# A nanobody interface with an ArnR1-like winged helix-turn-helix protein

This site asked a binder to accommodate a bulky aromatic side chain among charges of both signs. The target, an ArnR1-like winged helix-turn-helix domain-containing protein from candidate division MSBL1, presented a helical tryptophan, nearby lysines, arginine and acids, and a glycine-containing strand. All structures and outcomes were computed rather than measured.

Target sequence: MARSRCEIVSDILETVKNENDCKKTTIIRLANLDWDMASKYLNDLDKDGFLESFEDESKGNEVFELSKKGKLLLKSLKKIRKICTIL

Starting nanobody: QVQLVEYGGGSVQAGGYLRLSCVASGSISKLDLMGWYRQAPGKERELVASILDDGYTTYADSVKGRFTISRDNAKNTVYLQMNSLKPEDTAVYYCAAGSDDRGGQEYWGQGTQVTVSS

The predicted pose of the binder on its target:
Amino acid sequence: MARSRCEIVSDILETVKNENDCKKTTIIRLANLDWDMASKYLNDLDKDGFLESFEDESKGNEVFELSKKGKLLLKSLKKIRKICTIL
Amino acid sequence: QVQLVEYGGGSVQAGGYLRLSCVASGSISKLDLMGWYRQAPGKERELVASILDDGYTTYADSVKGRFTISRDNAKNTVYLQMNSLKPEDTAVYYCAAGSDDRGGQEYWGQGTQVTVSS
Repeated sequence: MARSRCEIVSDILETVKNENDCKKTTIIRLANLDWDMASKYLNDLDKDGFLESFEDESKGNEVFELSKKGKLLLKSLKKIRKICTIL
Repeated sequence: QVQLVEYGGGSVQAGGYLRLSCVASGSISKLDLMGWYRQAPGKERELVASILDDGYTTYADSVKGRFTISRDNAKNTVYLQMNSLKPEDTAVYYCAAGSDDRGGQEYWGQGTQVTVSS
């Protein structure tokens, strides 16, 4: 069953919120994406200021966190999902 | 730079099997994810299966129960065992790989043709 773009974004943001040291492969695993989709969504979310990324000093991994704007977007998407059956 | 080379494509009859392999070479630091995509004429490229370096697998619904992905991290090689092949599995199969490293790139092979005839 195909998710809408808003559902995918919500799942990504939820994953980033809930996971320590949230890597791209963490997002692929927990938001049920493939590499190509994850790359496109993460690039868009970063460009639009919903995510911040940092390098993990010990492993060199790119780690994602929600920006202030990203936290607000997730809150809004969760409220919409509660109202609608598709979120 | 990482190069991916696919092996094992070919033509088979419906109900048959093939095993694909993909070898990564070059300046490899780590490959956190390897996998297979396919593209049939006139269709968008779609995920077939992927596998993380810890063994976690993901499959497209259309291949679950028929295809098995595995990897050998020491050889930087990913395998796709394709059983119970159907004509709709006909496509060019591409190997893909990626890493969690900052600035890490997505790598793609040139593709191998799989043809399943009725």

Numbering was sequential along each chain, without an antibody numbering scheme. All swaps were in the binder, each made on the current lead, initially the starting nanobody.

## CDR3 and the neighbouring loops

Trial 1 changed tyrosine 56 to phenylalanine, aspartate 100 to glutamate and arginine 102 to glycine. Tyr56 had rested on the target's Arg29, and Arg102 had hydrogen-bonded to its Ser53 and Gly60. Asp100 had paired with target Lys23 and hydrogen-bonded to Lys24, Thr25 and Glu62. The combination was likely a major setback. No reliable pose emerged, possibly because the longer glutamate fitted that polar network poorly.

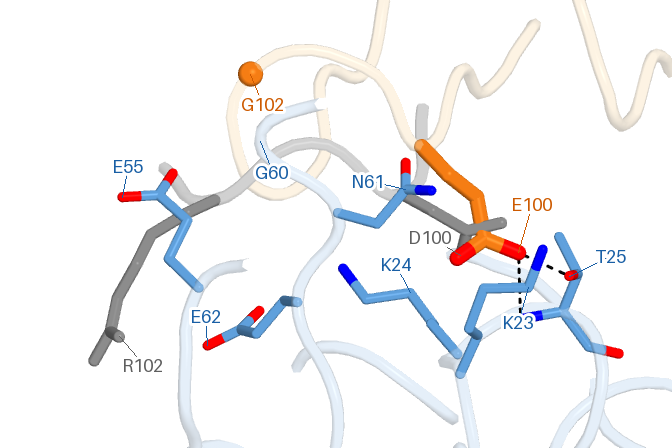
Aspartate 100 to glutamate and arginine 102 to glycine near target Lys23, Thr25 and Gly60, with old side chains gray, new ones orange and target residues blue. The close-ups each come from a single predicted structure, whose polar contacts are dashed; the text follows the consensus of the predictions, so the two can differ.

Trial 2 changed leucine 33 to tyrosine, leucine 52 to lysine and aspartate 100 to glutamine. The leucines had lain against the target's Ile28, Trp35 and Thr25, and Asp100 against its Lys23. The variant showed a large loss of predicted affinity. Its placement was uncertain; added bulk and altered charges were both plausible causes.

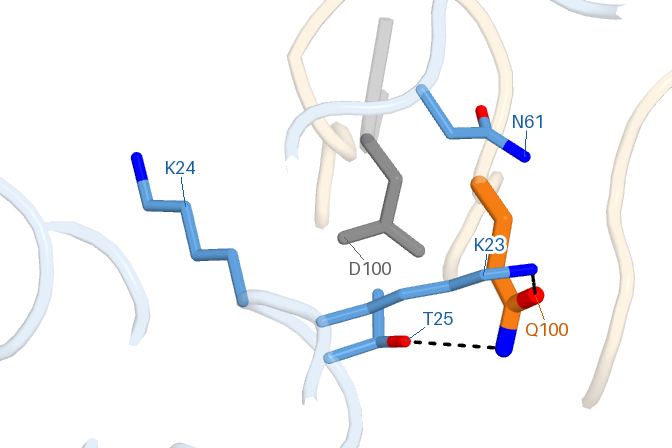
Aspartate 100 to glutamine beside target Lys23, Lys24, Thr25 and Asn61.

Trial 3 changed glycine 98, which grazed the target's Trp35, to valine, and aspartate 100, the partner of its Lys23, to lysine. This variant was predicted to bind far worse. Again the model could not place it convincingly, perhaps because Lys100 brought positive charge toward the target's lysines.

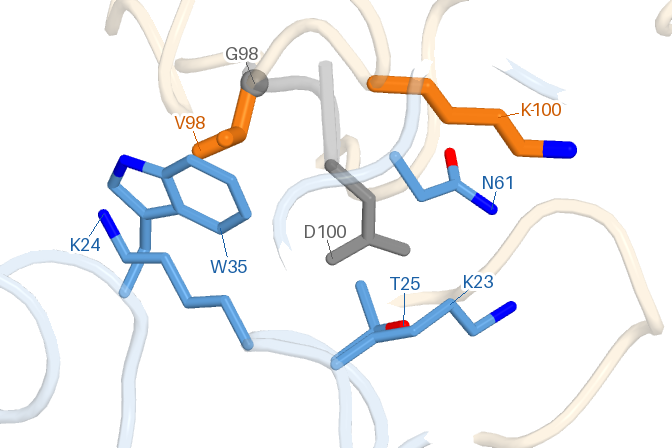
Aspartate 100 to lysine and glycine 98 to valine, overlaid on the earlier pose near target Lys23 and Trp35.

## Around the target's Trp35

Trial 4 changed leucine 33 to phenylalanine and aspartate 101 to glutamine. Leu33 had contacted the target's Ile28 and Trp35, while Asp101 only skirted its Lys59 through Glu62. The pair was likely an improvement and became the current lead. Phe33 retained Trp35, and Gln101 lay against target Gly60 and hydrogen-bonded to the Lys59 backbone. A neutral amide may have suited the vicinity of Glu62, although neither swap was tested alone.

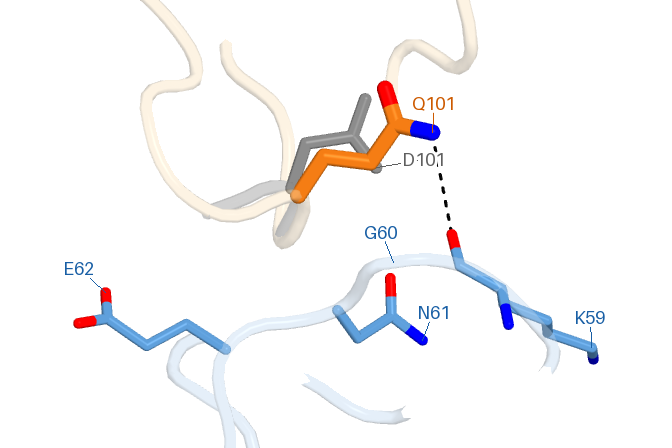
Aspartate 101 to glutamine alongside target Lys59, Gly60, Asn61 and Glu62.

Trial 5 changed phenylalanine 33 to valine, glycine 98 to serine and serine 99 to aspartate. Phe33 had pressed against the target's Trp35, which the other two only brushed. Predicted affinity fell. Val33 and Ser98 both met Trp35, but Asp99 found no steady partner, and in a shifted pose Asp100 lost its bonds to the backbone of target Lys24 and Thr25. The small side chains may have offered too little in exchange.

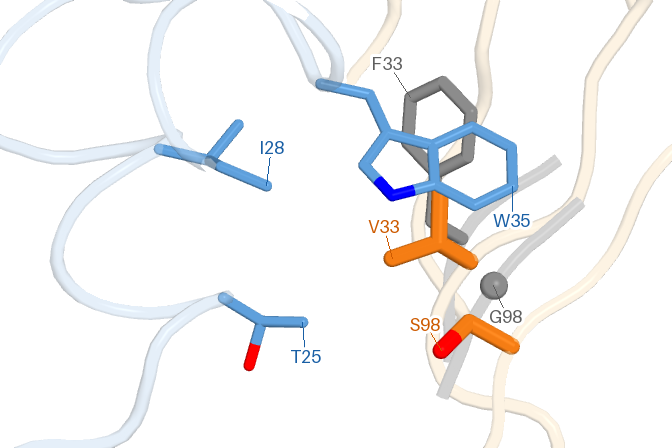
Phenylalanine 33 to valine and glycine 98 to serine near target Thr25, Ile28 and Trp35.

Trial 6 changed the same Trp35-facing positions: phenylalanine 33 to isoleucine, glycine 98 to tyrosine and serine 99 to threonine. The variant was predicted to bind better and became the current lead. Ile33 spanned the target's Thr25 and Trp35, while Tyr98 lay against its Lys24 and Trp35 and hydrogen-bonded to Glu62. Thr99 made no lasting contact. The pose shifted, bringing the binder's framework Tyr37 and Leu47 onto Trp35. Fuller enclosure of that ring probably outweighed the backbone bonds that Asp100 again lost.

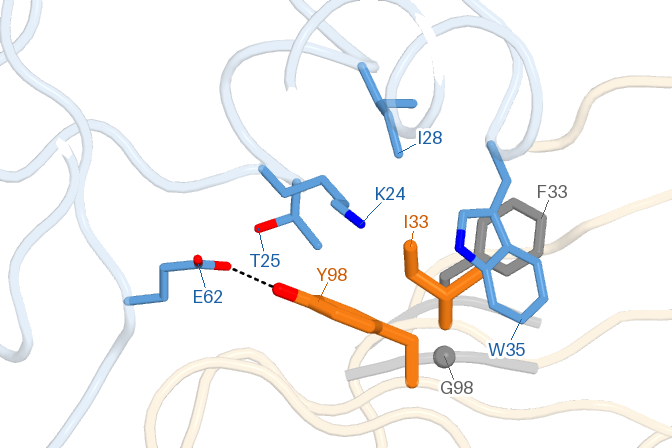
Phenylalanine 33 to isoleucine and glycine 98 to tyrosine among target Lys24, Thr25, Trp35 and Glu62.

Trial 7 returned tyrosine 98 to glycine and glutamine 101 to aspartate. Tyr98 had linked the target's Lys24, Trp35 and Glu62, while Gln101 now only grazed its Lys59 through Asn61. The reversal was likely a major setback. Both replacements made marginal contact, and the binder's Tyr37 and Leu47 left Trp35 as the pose moved, suggesting that the tyrosine had supported the surrounding fit.

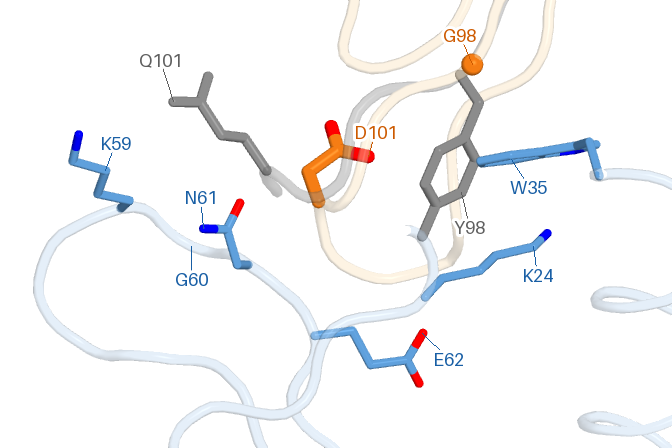
Tyrosine 98 to glycine and glutamine 101 to aspartate near target Trp35, Gly60 and Glu62.

Trial 8 changed tyrosine 56, then against the target's Ile28, to histidine, and tyrosine 98, the partner of its Glu62, to leucine. Predicted affinity dropped sharply. His56 met target Arg29, and Leu98 kept Lys24 and Trp35 but could not hydrogen-bond to Glu62. That missing bond and reduced cover of Trp35 probably contributed.

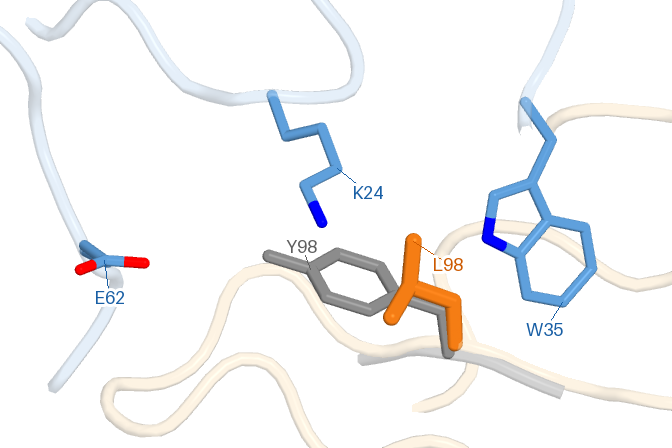
Tyrosine 98 to leucine beside target Lys24, Trp35 and Glu62.

Trial 9 changed tyrosine 98 to glycine, glutamine 101 to serine and arginine 102 to tyrosine. Tyr98 had occupied its site beside the target's Trp35, Gln101 had been peripheral, and Arg102 had bonded to target Gly60 through its backbone. The variant was predicted to bind about the same and was not retained. In a shifted pose, Gly98 and Ser101 made little contact, but Tyr102 kept the backbone bond and lay against target Phe54, Glu55 and Glu62. This new aromatic contact may have compensated for losing Tyr98.

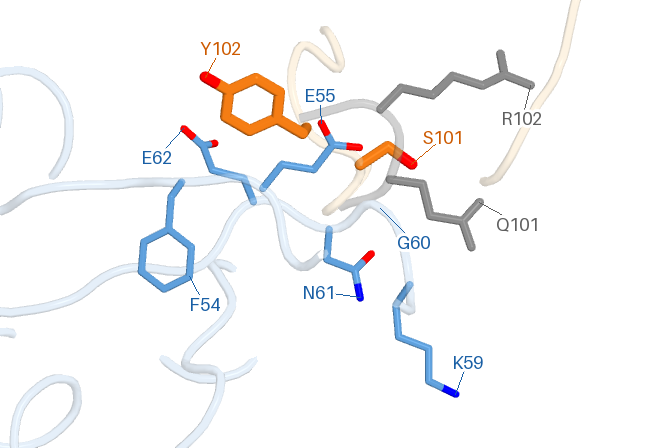
Arginine 102 to tyrosine and glutamine 101 to serine near target Phe54, Glu55, Gly60 and Glu62.

## The helical face opposite CDR1 and CDR2

Trial 10 changed isoleucine 33 to asparagine and tyrosine 56 to glutamate, residues that had touched the target's Thr25 and Trp35, and its Ile28, respectively. The pair was likely a severe setback. No dependable pose resulted, plausibly because polar groups replaced hydrophobic packing surfaces.

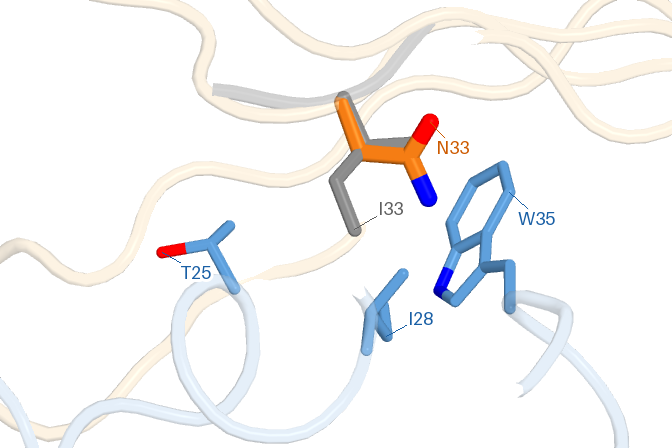
Isoleucine 33 to asparagine, overlaid on the earlier pose near target Thr25, Ile28 and Trp35.

Trial 11 changed isoleucine 33 to phenylalanine and tyrosine 98 to leucine, both of which had flanked the target's Trp35. The variant showed a large predicted affinity loss. Both replacements reached Trp35 alone, giving up target Thr25, Lys24 and Glu62, and the binder's Tyr37 and Leu47 withdrew from the ring. Phe33 had featured in an earlier gain, so Leu98 or the pairing was the likelier cause.

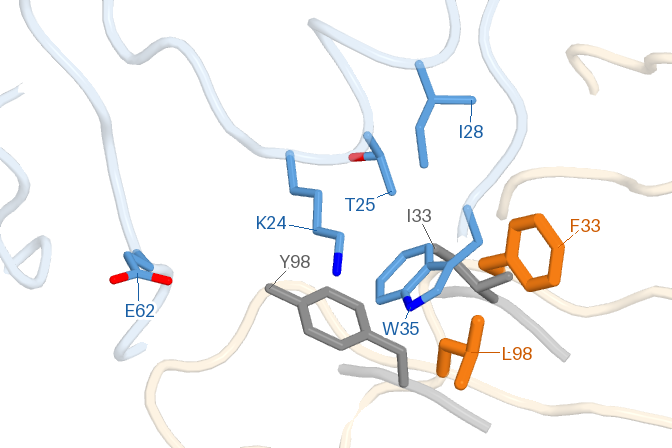
Tyrosine 98 to leucine and isoleucine 33 to phenylalanine near target Thr25, Trp35 and Glu62.

Trial 12 changed leucine 52 to valine and glutamate 106 to glycine. Leu52 had covered the target's Ile28 and Arg29, while Glu106 brushed its Trp35 and Ser39. The variant was predicted to bind much worse. Val52 reached only Arg29, Gly106 remained marginal, and the pose shifted, taking the binder's Ile33 off Trp35. Shorter reach or a looser CDR3 could have been responsible.

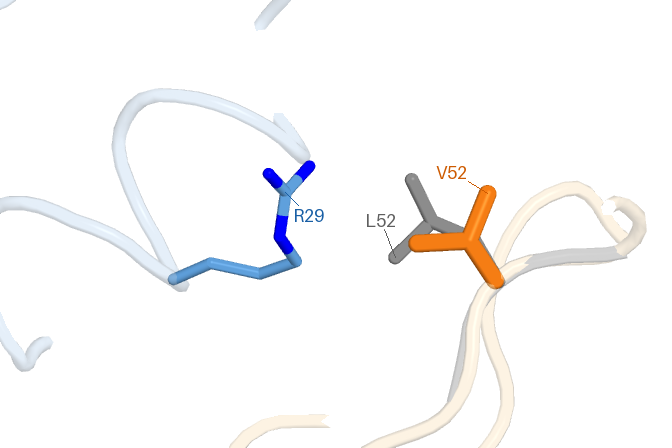
Leucine 52 to valine beside target Arg29, with the old binder overlaid on the new pose.

## CDR3 along the target's strand

Trial 13 changed arginine 102, whose backbone bonded to the target's Gly60, to glycine, and glutamine 105, which had no steady partner, to arginine. The pair was likely an improvement and became the current lead. Gly102 preserved the backbone bond, Arg105 found no lasting contact, and the binder's Asp100 lost some interactions. The contacts did not explain the gain.

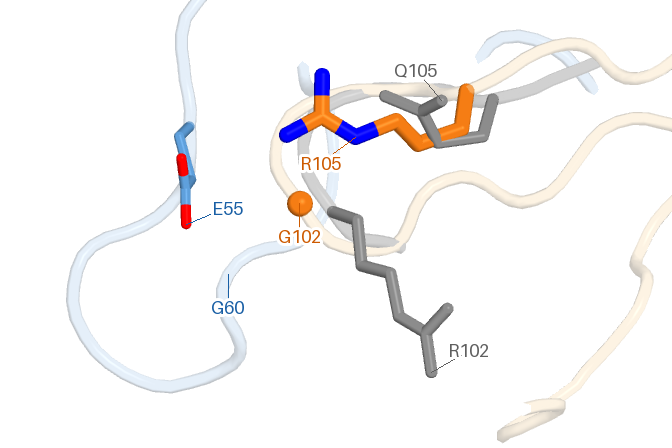
Arginine 102 to glycine and glutamine 105 to arginine, with target Glu55 and Gly60.

Trial 14 changed aspartate 100 to serine and glycine 102 to leucine. Asp100 had engaged the target's Lys23, Asn61 and Glu62, and Gly102 its Gly60. Predicted affinity was about level, and the current lead stood. Ser100 gave up the salt bridge but hydrogen-bonded to Asn61, and both positions kept their backbone bonds. Here, a short polar side chain apparently sufficed without the charge.

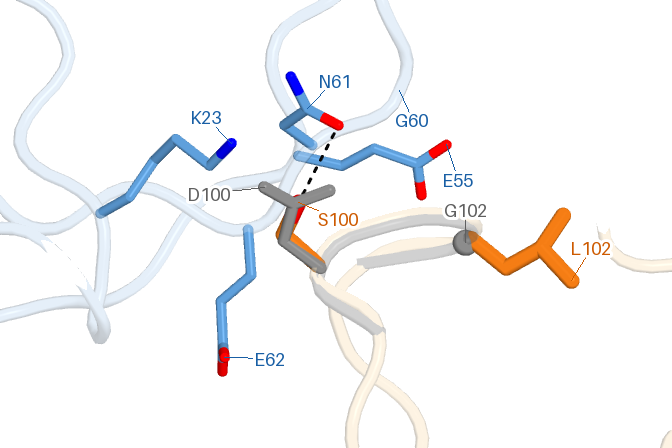
Aspartate 100 to serine and glycine 102 to leucine near target Lys23, Gly60, Asn61 and Glu62.

Trial 15 changed tyrosine 56, now against the target's Arg29, to valine, and glycine 103, backbone-bonded to its Gly60, to aspartate. The variant was predicted to bind worse. Both interactions disappeared, as did the links from binder Tyr98 to target Glu62 and from binder Asp100's charge to target Lys23's. Valine was probably too short, and an acid near Glu62 may have disturbed the loop.

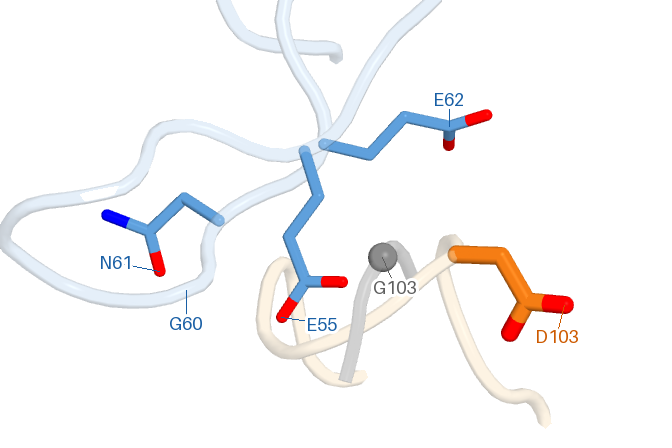
Glycine 103 to aspartate near target Glu55, Gly60, Asn61 and Glu62.

Trial 16 changed isoleucine 33, against the target's Thr25 and Trp35, to leucine, and glycine 104, grazing its Glu62, to arginine. The pair was likely a setback. Leu33 kept only Trp35, Arg104 found no steady partner, and binder Tyr98 and Gly103 lost their hydrogen bonds to the target. The loop may have needed glycine's flexibility, though Leu33 could also have contributed.

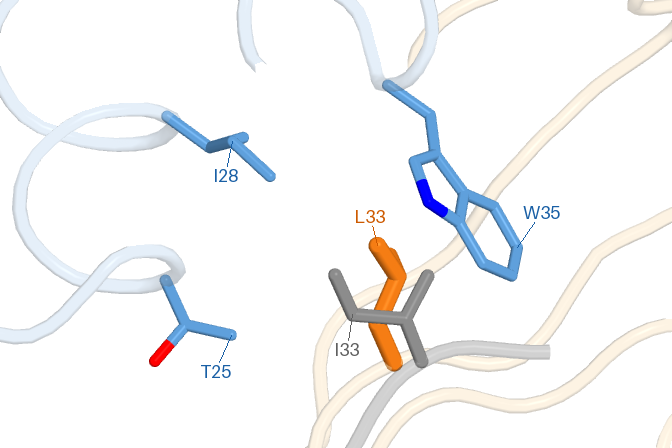
Isoleucine 33 to leucine beside target Thr25, Ile28 and Trp35.

## The final interface

The best design came from trial 13 and carried Ile33, Tyr98, Thr99, Gln101, Gly102 and Arg105. It had a confidently modelled interface and was predicted to bind far better than the starting nanobody.

Final sequence: QVQLVEYGGGSVQAGGYLRLSCVASGSISKLDIMGWYRQAPGKERELVASILDDGYTTYADSVKGRFTISRDNAKNTVYLQMNSLKPEDTAVYYCAAYTDQGGGREYWGQGTQVTVSS

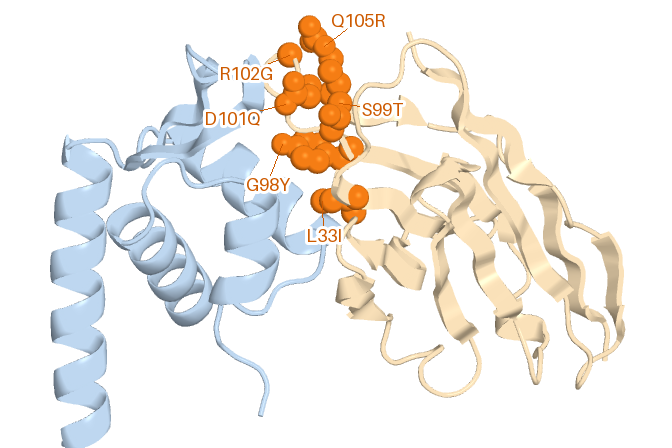
The final complex, with the target pale blue, the binder pale orange and side chains differing from the start as orange spheres.

The predictions favored enclosing the target's Trp35 with binder Ile33, Tyr37, Leu47 and Tyr98, whose hydroxyl also reached target Glu62. Binder Leu52, Asp54 and Tyr56 supplied packing and a complementary charge at target Arg29. Position 100 suited a short polar residue, aspartate or serine. Position 102 tolerated varied side chains while its backbone bonded to target Gly60, and glycines were favored at 103 and 104.

With the caveat that swaps always came in groups, the predictions argued against long side chains at 100, polar ones at 33, smaller ones at 52 or 56, and removing Tyr98 without a compensating contact.